Varying an antibody Fv against a FeoA-like domain

The target is a ferrous iron transporter FeoA-like domain-containing protein from Alteromonadales.

Target sequence: MTVWDIPSKKSASIQSLCTSMHSDVAIRLQEMGFEEGQLITCIKRTAFNGPTVIQLGDCIYSLEQSVANHVNVNPI

Starting Fv, each chain numbered sequentially: VH: QVQLQQSGAELMKPGASVKISCKATGYTDSSLYMEWVKQRPGHGLEWIGEIDLSDGDTNYNEKFKGKATFTADTSSNTAYMQLSSLTSEDSAVYYCARLVILGNDQALYWGQGTSVTVSS VL: DIKMTQSPSSMYASLGERVTITCKASQDISSYLSWFQQKPGKSPKTLIYRASNLMDGVPSRFSGSGSGQDYSLTISSLEYEDMGIYYCLQLDKYPGTFGSGTKLEIK

Folding the sequences together gives this model.
Amino acid sequence: MTVWDIPSKKSASIQSLCTSMHSDVAIRLQEMGFEEGQLITCIKRTAFNGPTVIQLGDCIYSLEQSVANHVNVNPI
Amino acid sequence: QVQLQQSGAELMKPGASVKISCKATGYTDSSLYMEWVKQRPGHGLEWIGEIDLSDGDTNYNEKFKGKATFTADTSSNTAYMQLSSLTSEDSAVYYCARLVILGNDQALYWGQGTSVTVSS
Amino acid sequence: DIKMTQSPSSMYASLGERVTITCKASQDISSYLSWFQQKPGKSPKTLIYRASNLMDGVPSRFSGSGSGQDYSLTISSLEYEDMGIYYCLQLDKYPGTFGSGTKLEIK
Repeated sequence: MTVWDIPSKKSASIQSLCTSMHSDVAIRLQEMGFEEGQLITCIKRTAFNGPTVIQLGDCIYSLEQSVANHVNVNPI
Repeated sequence: QVQLQQSGAELMKPGASVKISCKATGYTDSSLYMEWVKQRPGHGLEWIGEIDLSDGDTNYNEKFKGKATFTADTSSNTAYMQLSSLTSEDSAVYYCARLVILGNDQALYWGQGTSVTVSS
Repeated sequence: DIKMTQSPSSMYASLGERVTITCKASQDISSYLSWFQQKPGKSPKTLIYRASNLMDGVPSRFSGSGSGQDYSLTISSLEYEDMGIYYCLQLDKYPGTFGSGTKLEIK
């Protein structure tokens, strides 16, 4: 299960960043707080292959599928 | 199981405005996008735009900006489309369709259609 | 705007025949394509979403395939109730765009 799979208004716990992710992207996500055990919530799914809007801590991010699909999560 | 009920047929004069309603029942919490589509005989189907019933966010086909205006009443799960400055080109059947989004999947559930006829 | 080129525009087929309808997009739409059927005087009914996924309640004789720019709808064995007009719709990029339709008639 990845961040891309989280339904609107639902939460999951971050498990890991996919090892195939480019290292620069992975470092940036870790700096933003994408760490194992962090609660992540899907605020909204957008239409037309749009980004997922998520909340991590106090911050709201828009993640394209190419990024969100490489962040592994555990269902809560 | 999503069901959509549109308002009834309208006979309108040129220059008037008309407001079409689309009520969703059997709603789930997964997605609240409502799509609007125009169908004229011999002209196929055209996407007018969409409204997110949960926050009022809209996207319009550039072709219909200034012609169509979307609003919503989230307490009743009802979307509205207003067509302004009606001409004979606006005579068509108008559909609403609910877009359900899960991961990569996007599925449409269609309303019954609303016929608008513009005559002098 | 993404142009959807649908073919054929109309066709006649016999009961029990295999029928294939195609849509070509002017650019890659990443399988964000729906197929729907419209019978005379009726509203559209979605058959296939995301190129290949069958909607609940749609007979298994319907299938969708394709990727990138090229997509197909197949009816494995034509039934009398399958007569109508078939459309594709891309939902990858704004504005959403439709194919011109395929009228399917039974001879």

Nothing here has been tested at the bench, so all structures and binding effects are computed predictions.

The first variant puts glutamine in place of VH Gly103, a CDR-H3 residue whose backbone hydrogen-bonds to target Arg45. Its predicted binding is about as strong as that of the reference, the best design so far. Gln103 keeps that bond and adds one to the backbone of target Asp5, while VH Gln106 replaces VH Glu50 against target Phe48. There seems to be room for a flexible side chain, but little to gain. Glycine stays.

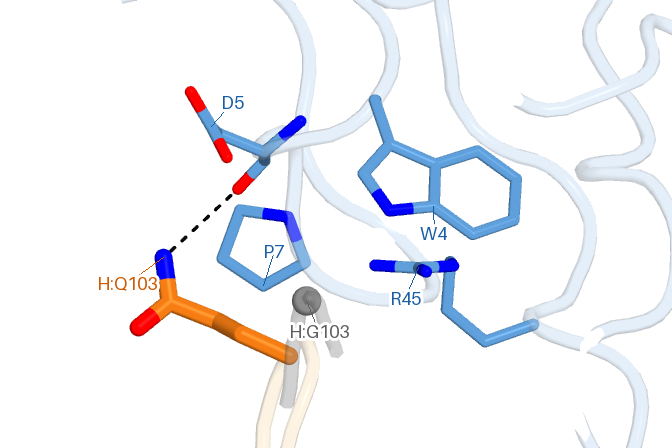
Glutamine in place of VH Gly103 near target Trp4, Asp5, Pro7 and Arg45, with the old side chain gray, the new one orange and target residues blue. The close-ups each come from a single predicted structure, whose polar contacts are dashed; the text counts only contacts that most of the models share.

Next comes alanine in place of VL Gly96, which grazes target Phe48 from CDR-L3. For this binder, the change is predicted to be roughly neutral. Ala96, VH Leu99 and VH Gln106 now pack against the ring, while VH Glu50 lets go. The extra methyl may only rearrange an already adequate pocket, and it is not kept.

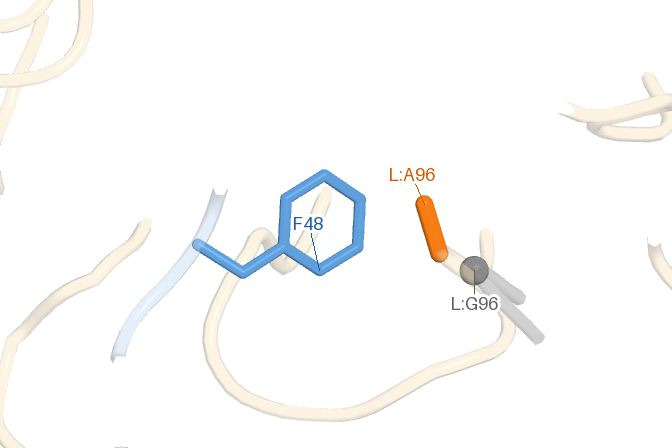
Alanine in place of VL Gly96, with target Phe48.

Glutamate in place of VH Ser54 (CDR-H2) arrives together with lysine in place of VL Ser31 (CDR-L1). Neither serine touches the target consistently. Under this pair, modelled binding is better. Glu54 forms a salt bridge with target Lys9 and VH Ile101 picks up target Thr46, while Lys31 finds no steady partner. The new charge pair is the likeliest explanation, though neither change is tried alone. Both enter the reference.

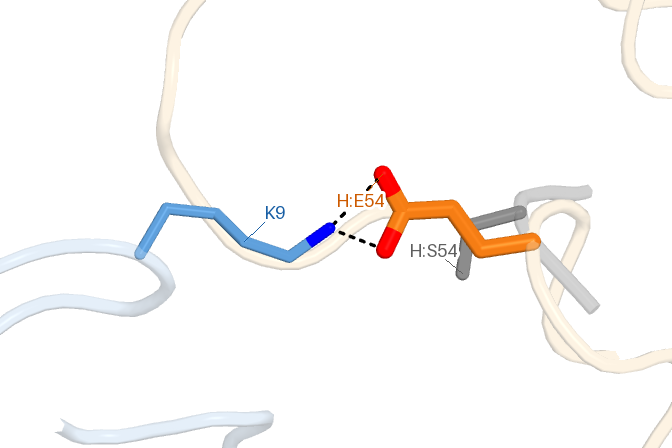
Glutamate in place of VH Ser54, with target Lys9.

The next variant has aspartate in place of VH Glu54, the partner of target Lys9, and isoleucine in place of VH Asn104, which hydrogen-bonds from CDR-H3 to target Trp4 and Gln65. The predicted verdict is reduced binding. Asp54 loses the salt bridge, probably because it is one carbon shorter. Ile104 rests against Trp4 but cannot make side-chain hydrogen bonds, and VH Ile101 slips off target Thr46. Either change could be responsible, and both are dropped.

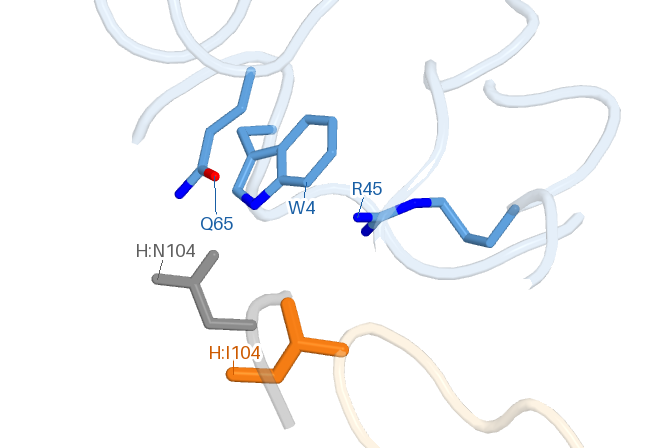
Isoleucine in place of VH Asn104, with target Trp4, Arg45 and Gln65.

In CDR-L3, asparagine goes in place of VL Asp92, which hydrogen-bonds to target Asn49. This variant is expected to hold the target about as strongly as the reference does. Asn92 only brushes target Phe48 and Asn49, suggesting that the original bond is worth little. The reference is unchanged.

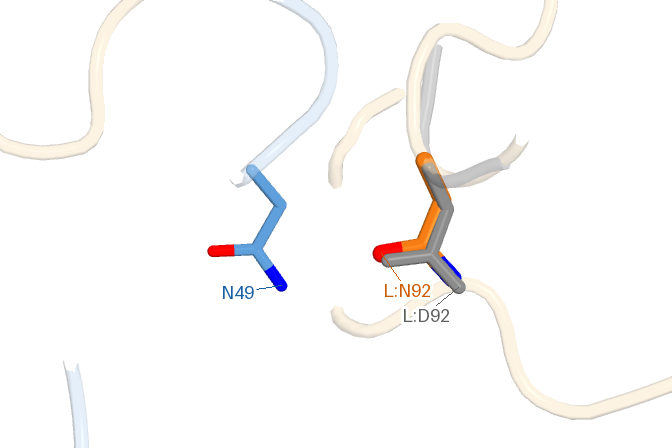
Asparagine in place of VL Asp92, with target Asn49.

Then there is lysine in place of VH Ile101, a CDR-H3 residue lying against target Arg45, Thr46 and Ala47. The model says this severely hinders binding, and it yields no reliable complex. Lysine would presumably trade close hydrophobic packing for a partly buried positive charge near an arginine. Isoleucine stays.

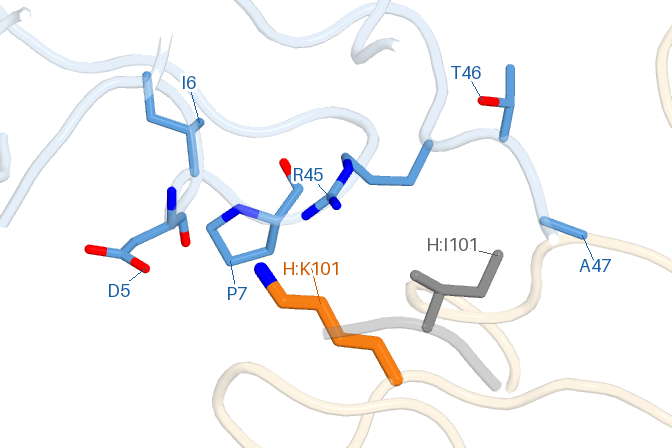
Lysine in place of VH Ile101, laid onto the earlier pose, with target Asp5, Ile6, Pro7, Arg45, Thr46 and Ala47.

In the same loop, tyrosine goes in place of VH Leu99, which packs against target Ala47. With tyrosine, predicted binding is far worse, and the Fv cannot be placed with confidence. The larger, rigid ring probably crowds the space around target Ala47 and Phe48, so leucine is retained.

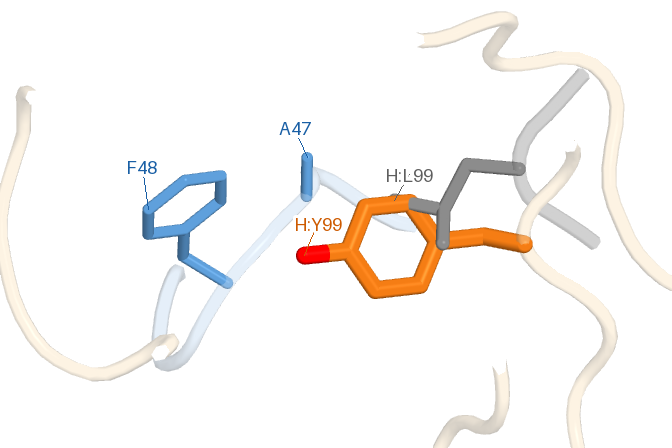
Tyrosine in place of VH Leu99, with target Ala47 and Phe48.

Over in CDR-H1, alanine goes in place of VH Ser30, which only skims target Ser8. The computed verdict is essentially unchanged binding. Alanine makes the same glancing contact, so the hydroxyl appears unimportant at this edge of the interface. The reference keeps serine.

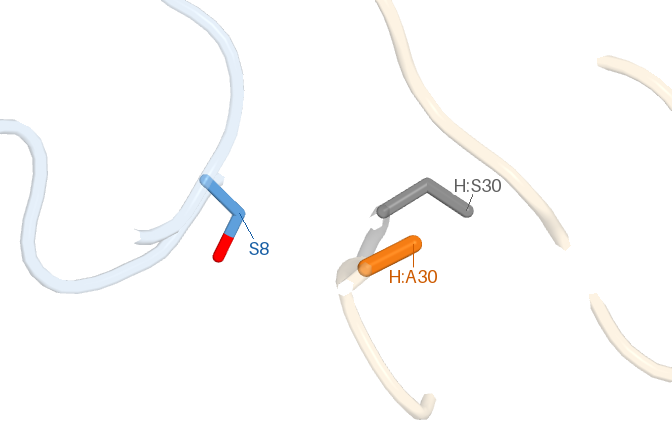
Alanine in place of VH Ser30, with target Ser8.

Another variant has tyrosine in place of VL Asp92, the hydrogen-bond partner of target Asn49. Its modelled grip is about equal to the reference's. Tyr92 packs against Asn49 instead of bonding to it. Since asparagine is also tolerated, the position seems to need neither a charge nor a particular size. Aspartate remains.

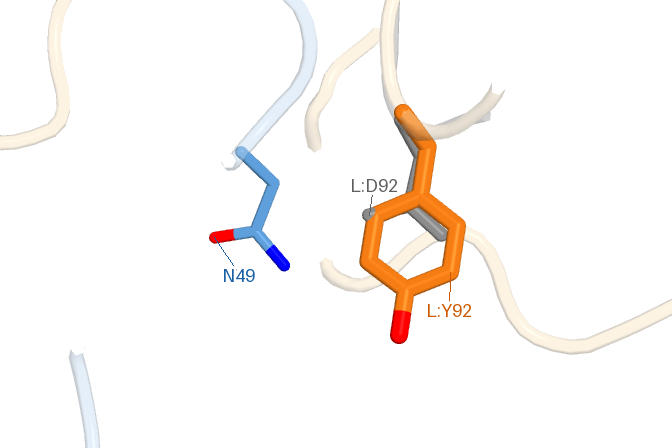
Tyrosine in place of VL Asp92, with target Asn49.

Now tyrosine in place of VH Gly103 is paired with leucine in place of VL Gly96. The first glycine bonds through its backbone to target Arg45, and the second lightly touches target Phe48. Together, the changes are predicted to hurt binding badly, leaving no dependable pose. These sites accept glutamine and alanine respectively, so the bulkier residues may overfill one or both. Neither is kept.

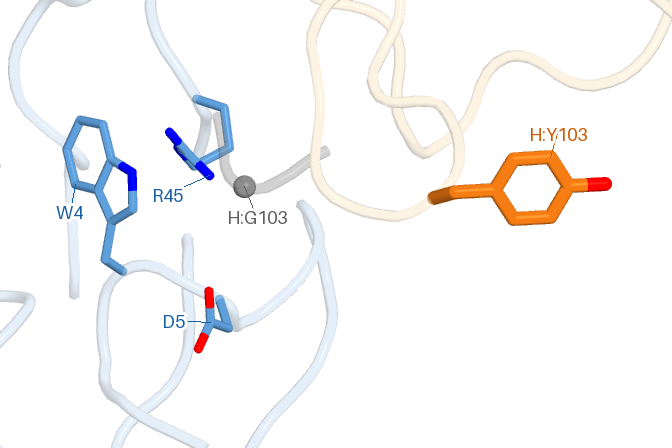
Tyrosine in place of VH Gly103, laid onto the earlier pose, with target Trp4, Asp5 and Arg45.

Serine in place of VH Asp29, a CDR-H1 residue grazing target Ser8 and Lys9, comes with proline in place of VH Gly103, the backbone partner of target Arg45. Under these changes, computed binding is worse. Ser29 has no steady contact, and Pro103 merely brushes target Pro7 and Arg45, without the hydrogen bond. VH Tyr33 also loses its packing on target Lys44, and VH Ile101 on target Thr46. Proline lacks a backbone NH and restricts the loop, which could explain this, but losing an acid near Lys9 may contribute. Both changes are discarded.

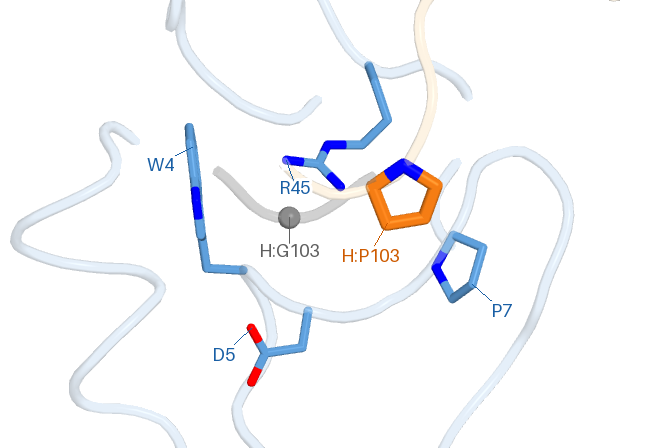
Proline in place of VH Gly103, with target Trp4, Asp5, Pro7 and Arg45.

Back in CDR-L3, glycine goes in place of VL Leu91, which presses against target Phe48. The prediction is sharply reduced binding, with no trustworthy arrangement of the complex. Removing the side chain probably takes a wall out of the phenylalanine's pocket and may loosen the loop. Leucine stays.

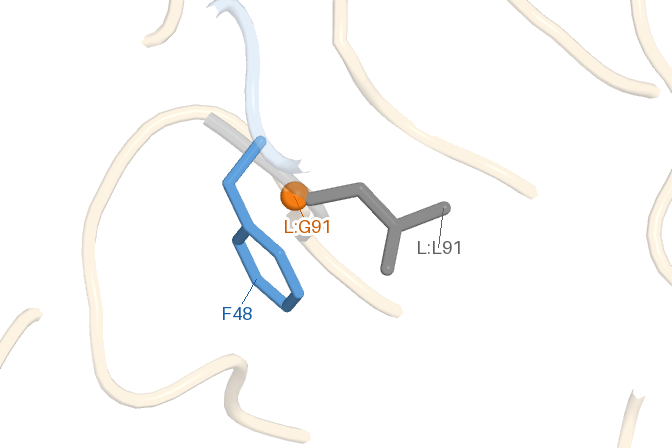
Glycine in place of VL Leu91, laid onto the earlier pose, with target Phe48.

Aspartate then goes in place of VH Asn104, which hydrogen-bonds to target Trp4 and Gln65. In this variant, predicted binding is stronger than in the reference. Asp104 keeps both bonds, and VH Gly103 gains a backbone bond to Trp4. A carboxylate has nearly the shape of the amide and is a stronger acceptor, which plausibly suits the donors on tryptophan and glutamine. This becomes the reference.

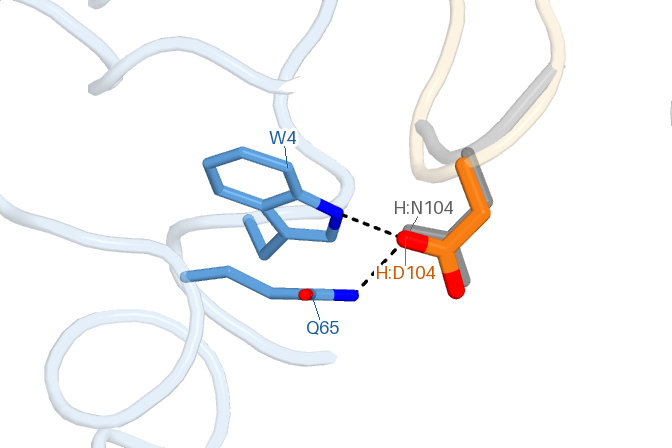
Aspartate in place of VH Asn104, with target Trp4 and Gln65.

Further along CDR-H3, isoleucine goes in place of VH Ala107, which has no consistent target contact. For this binder, the change is expected to help binding. Ile107 has no steady contact either, so the contacts do not explain the gain. It might brace the loop from within the Fv, but that is a guess. It is carried forward.

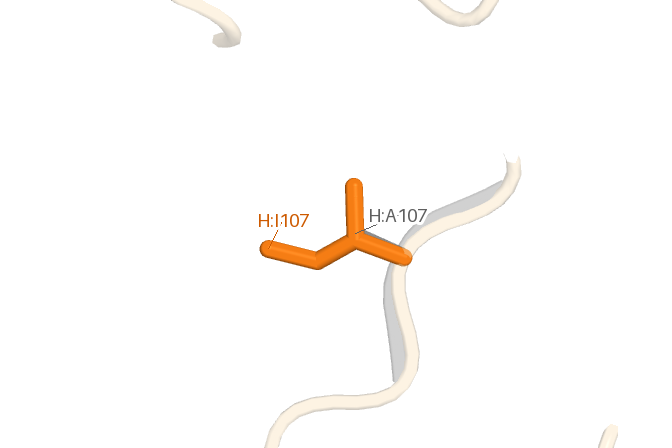
Isoleucine in place of VH Ala107, with no target residue close enough to draw.

Next is glycine in place of VH Asp104, the partner of target Trp4 and Gln65. With glycine, modelled binding is much worse. Gly104 only skims target Trp4 and Arg45, and the losses spread: VH Gly103 no longer bonds to Trp4, VH Tyr33 loses a hydrogen bond to target Lys44, and VH Leu102 leaves target Pro7. A new bond from VH Gln106 to target Asn49 does not compensate. Aspartate seems to anchor the loop, and it stays.

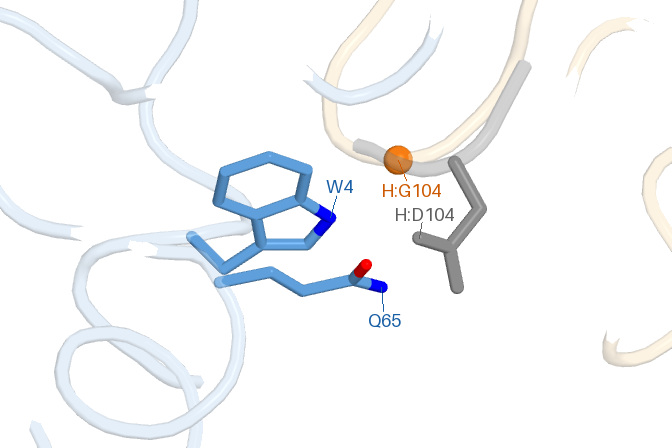
Glycine in place of VH Asp104, with target Trp4 and Gln65.

Glutamate in place of VH Asp55, which forms a salt bridge from CDR-H2 to target Lys44, is combined with proline in place of VL Asp92, which bonds to target Asn49. The computed verdict is greatly reduced binding, without a credible pose. Proline might distort CDR-L3 at a site that tolerates other side chains, or the longer acid might upset the cluster around Lys44. The two cannot be separated here, and neither is kept.

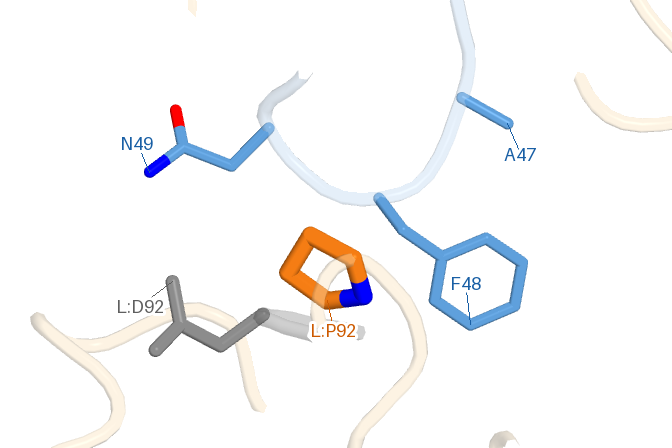
Proline in place of VL Asp92, laid onto the earlier pose, with target Ala47, Phe48 and Asn49.

The best design overall carries VH Glu54, Asp104 and Ile107 plus VL Lys31. It has a confidently modelled interface and is predicted to bind far better than the starting Fv.

Final sequence: VH: QVQLQQSGAELMKPGASVKISCKATGYTDSSLYMEWVKQRPGHGLEWIGEIDLEDGDTNYNEKFKGKATFTADTSSNTAYMQLSSLTSEDSAVYYCARLVILGDDQILYWGQGTSVTVSS VL: DIKMTQSPSSMYASLGERVTITCKASQDISKYLSWFQQKPGKSPKTLIYRASNLMDGVPSRFSGSGSGQDYSLTISSLEYEDMGIYYCLQLDKYPGTFGSGTKLEIK

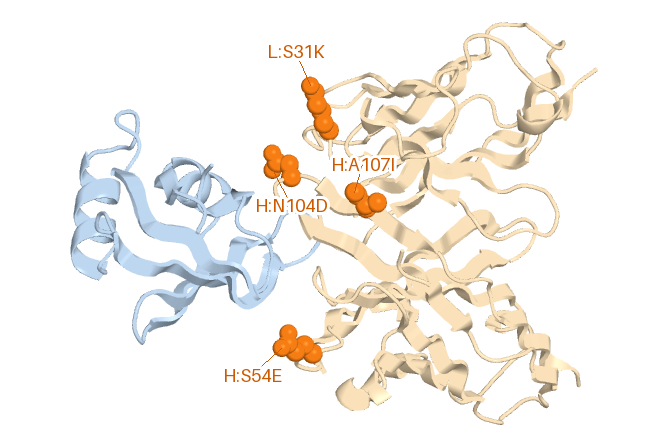
The final complex, with the target pale blue, the binder pale orange and side chains that differ from the start as orange spheres.

For this target, the predictions favor a close hydrophobic fit around its Arg45 to Phe48 stretch. VH Leu99 and Ile101 supply aliphatic side chains against Ala47, while VL Leu91, VL Tyr94 and VH Trp47 help enclose Phe48. Around that core, the modelled interface uses acids: VH Asp52, Asp55 and Asp57 for target Lys44, a glutamate at VH 54 long enough to reach target Lys9, and aspartate at VH 104 for target Trp4 and Gln65. Isoleucine at VH 107 is favored too, apparently indirectly, while VH 30 and VL 92 allow some freedom.

The predictions argue against a positive charge at VH 101, a bulky ring at VH 99, and trimming VL 91 or VH 104 to glycine. Large residues at VH 103 or VL 96 and prolines at VH 103 or VL 92 also look risky, though that evidence comes only from paired changes.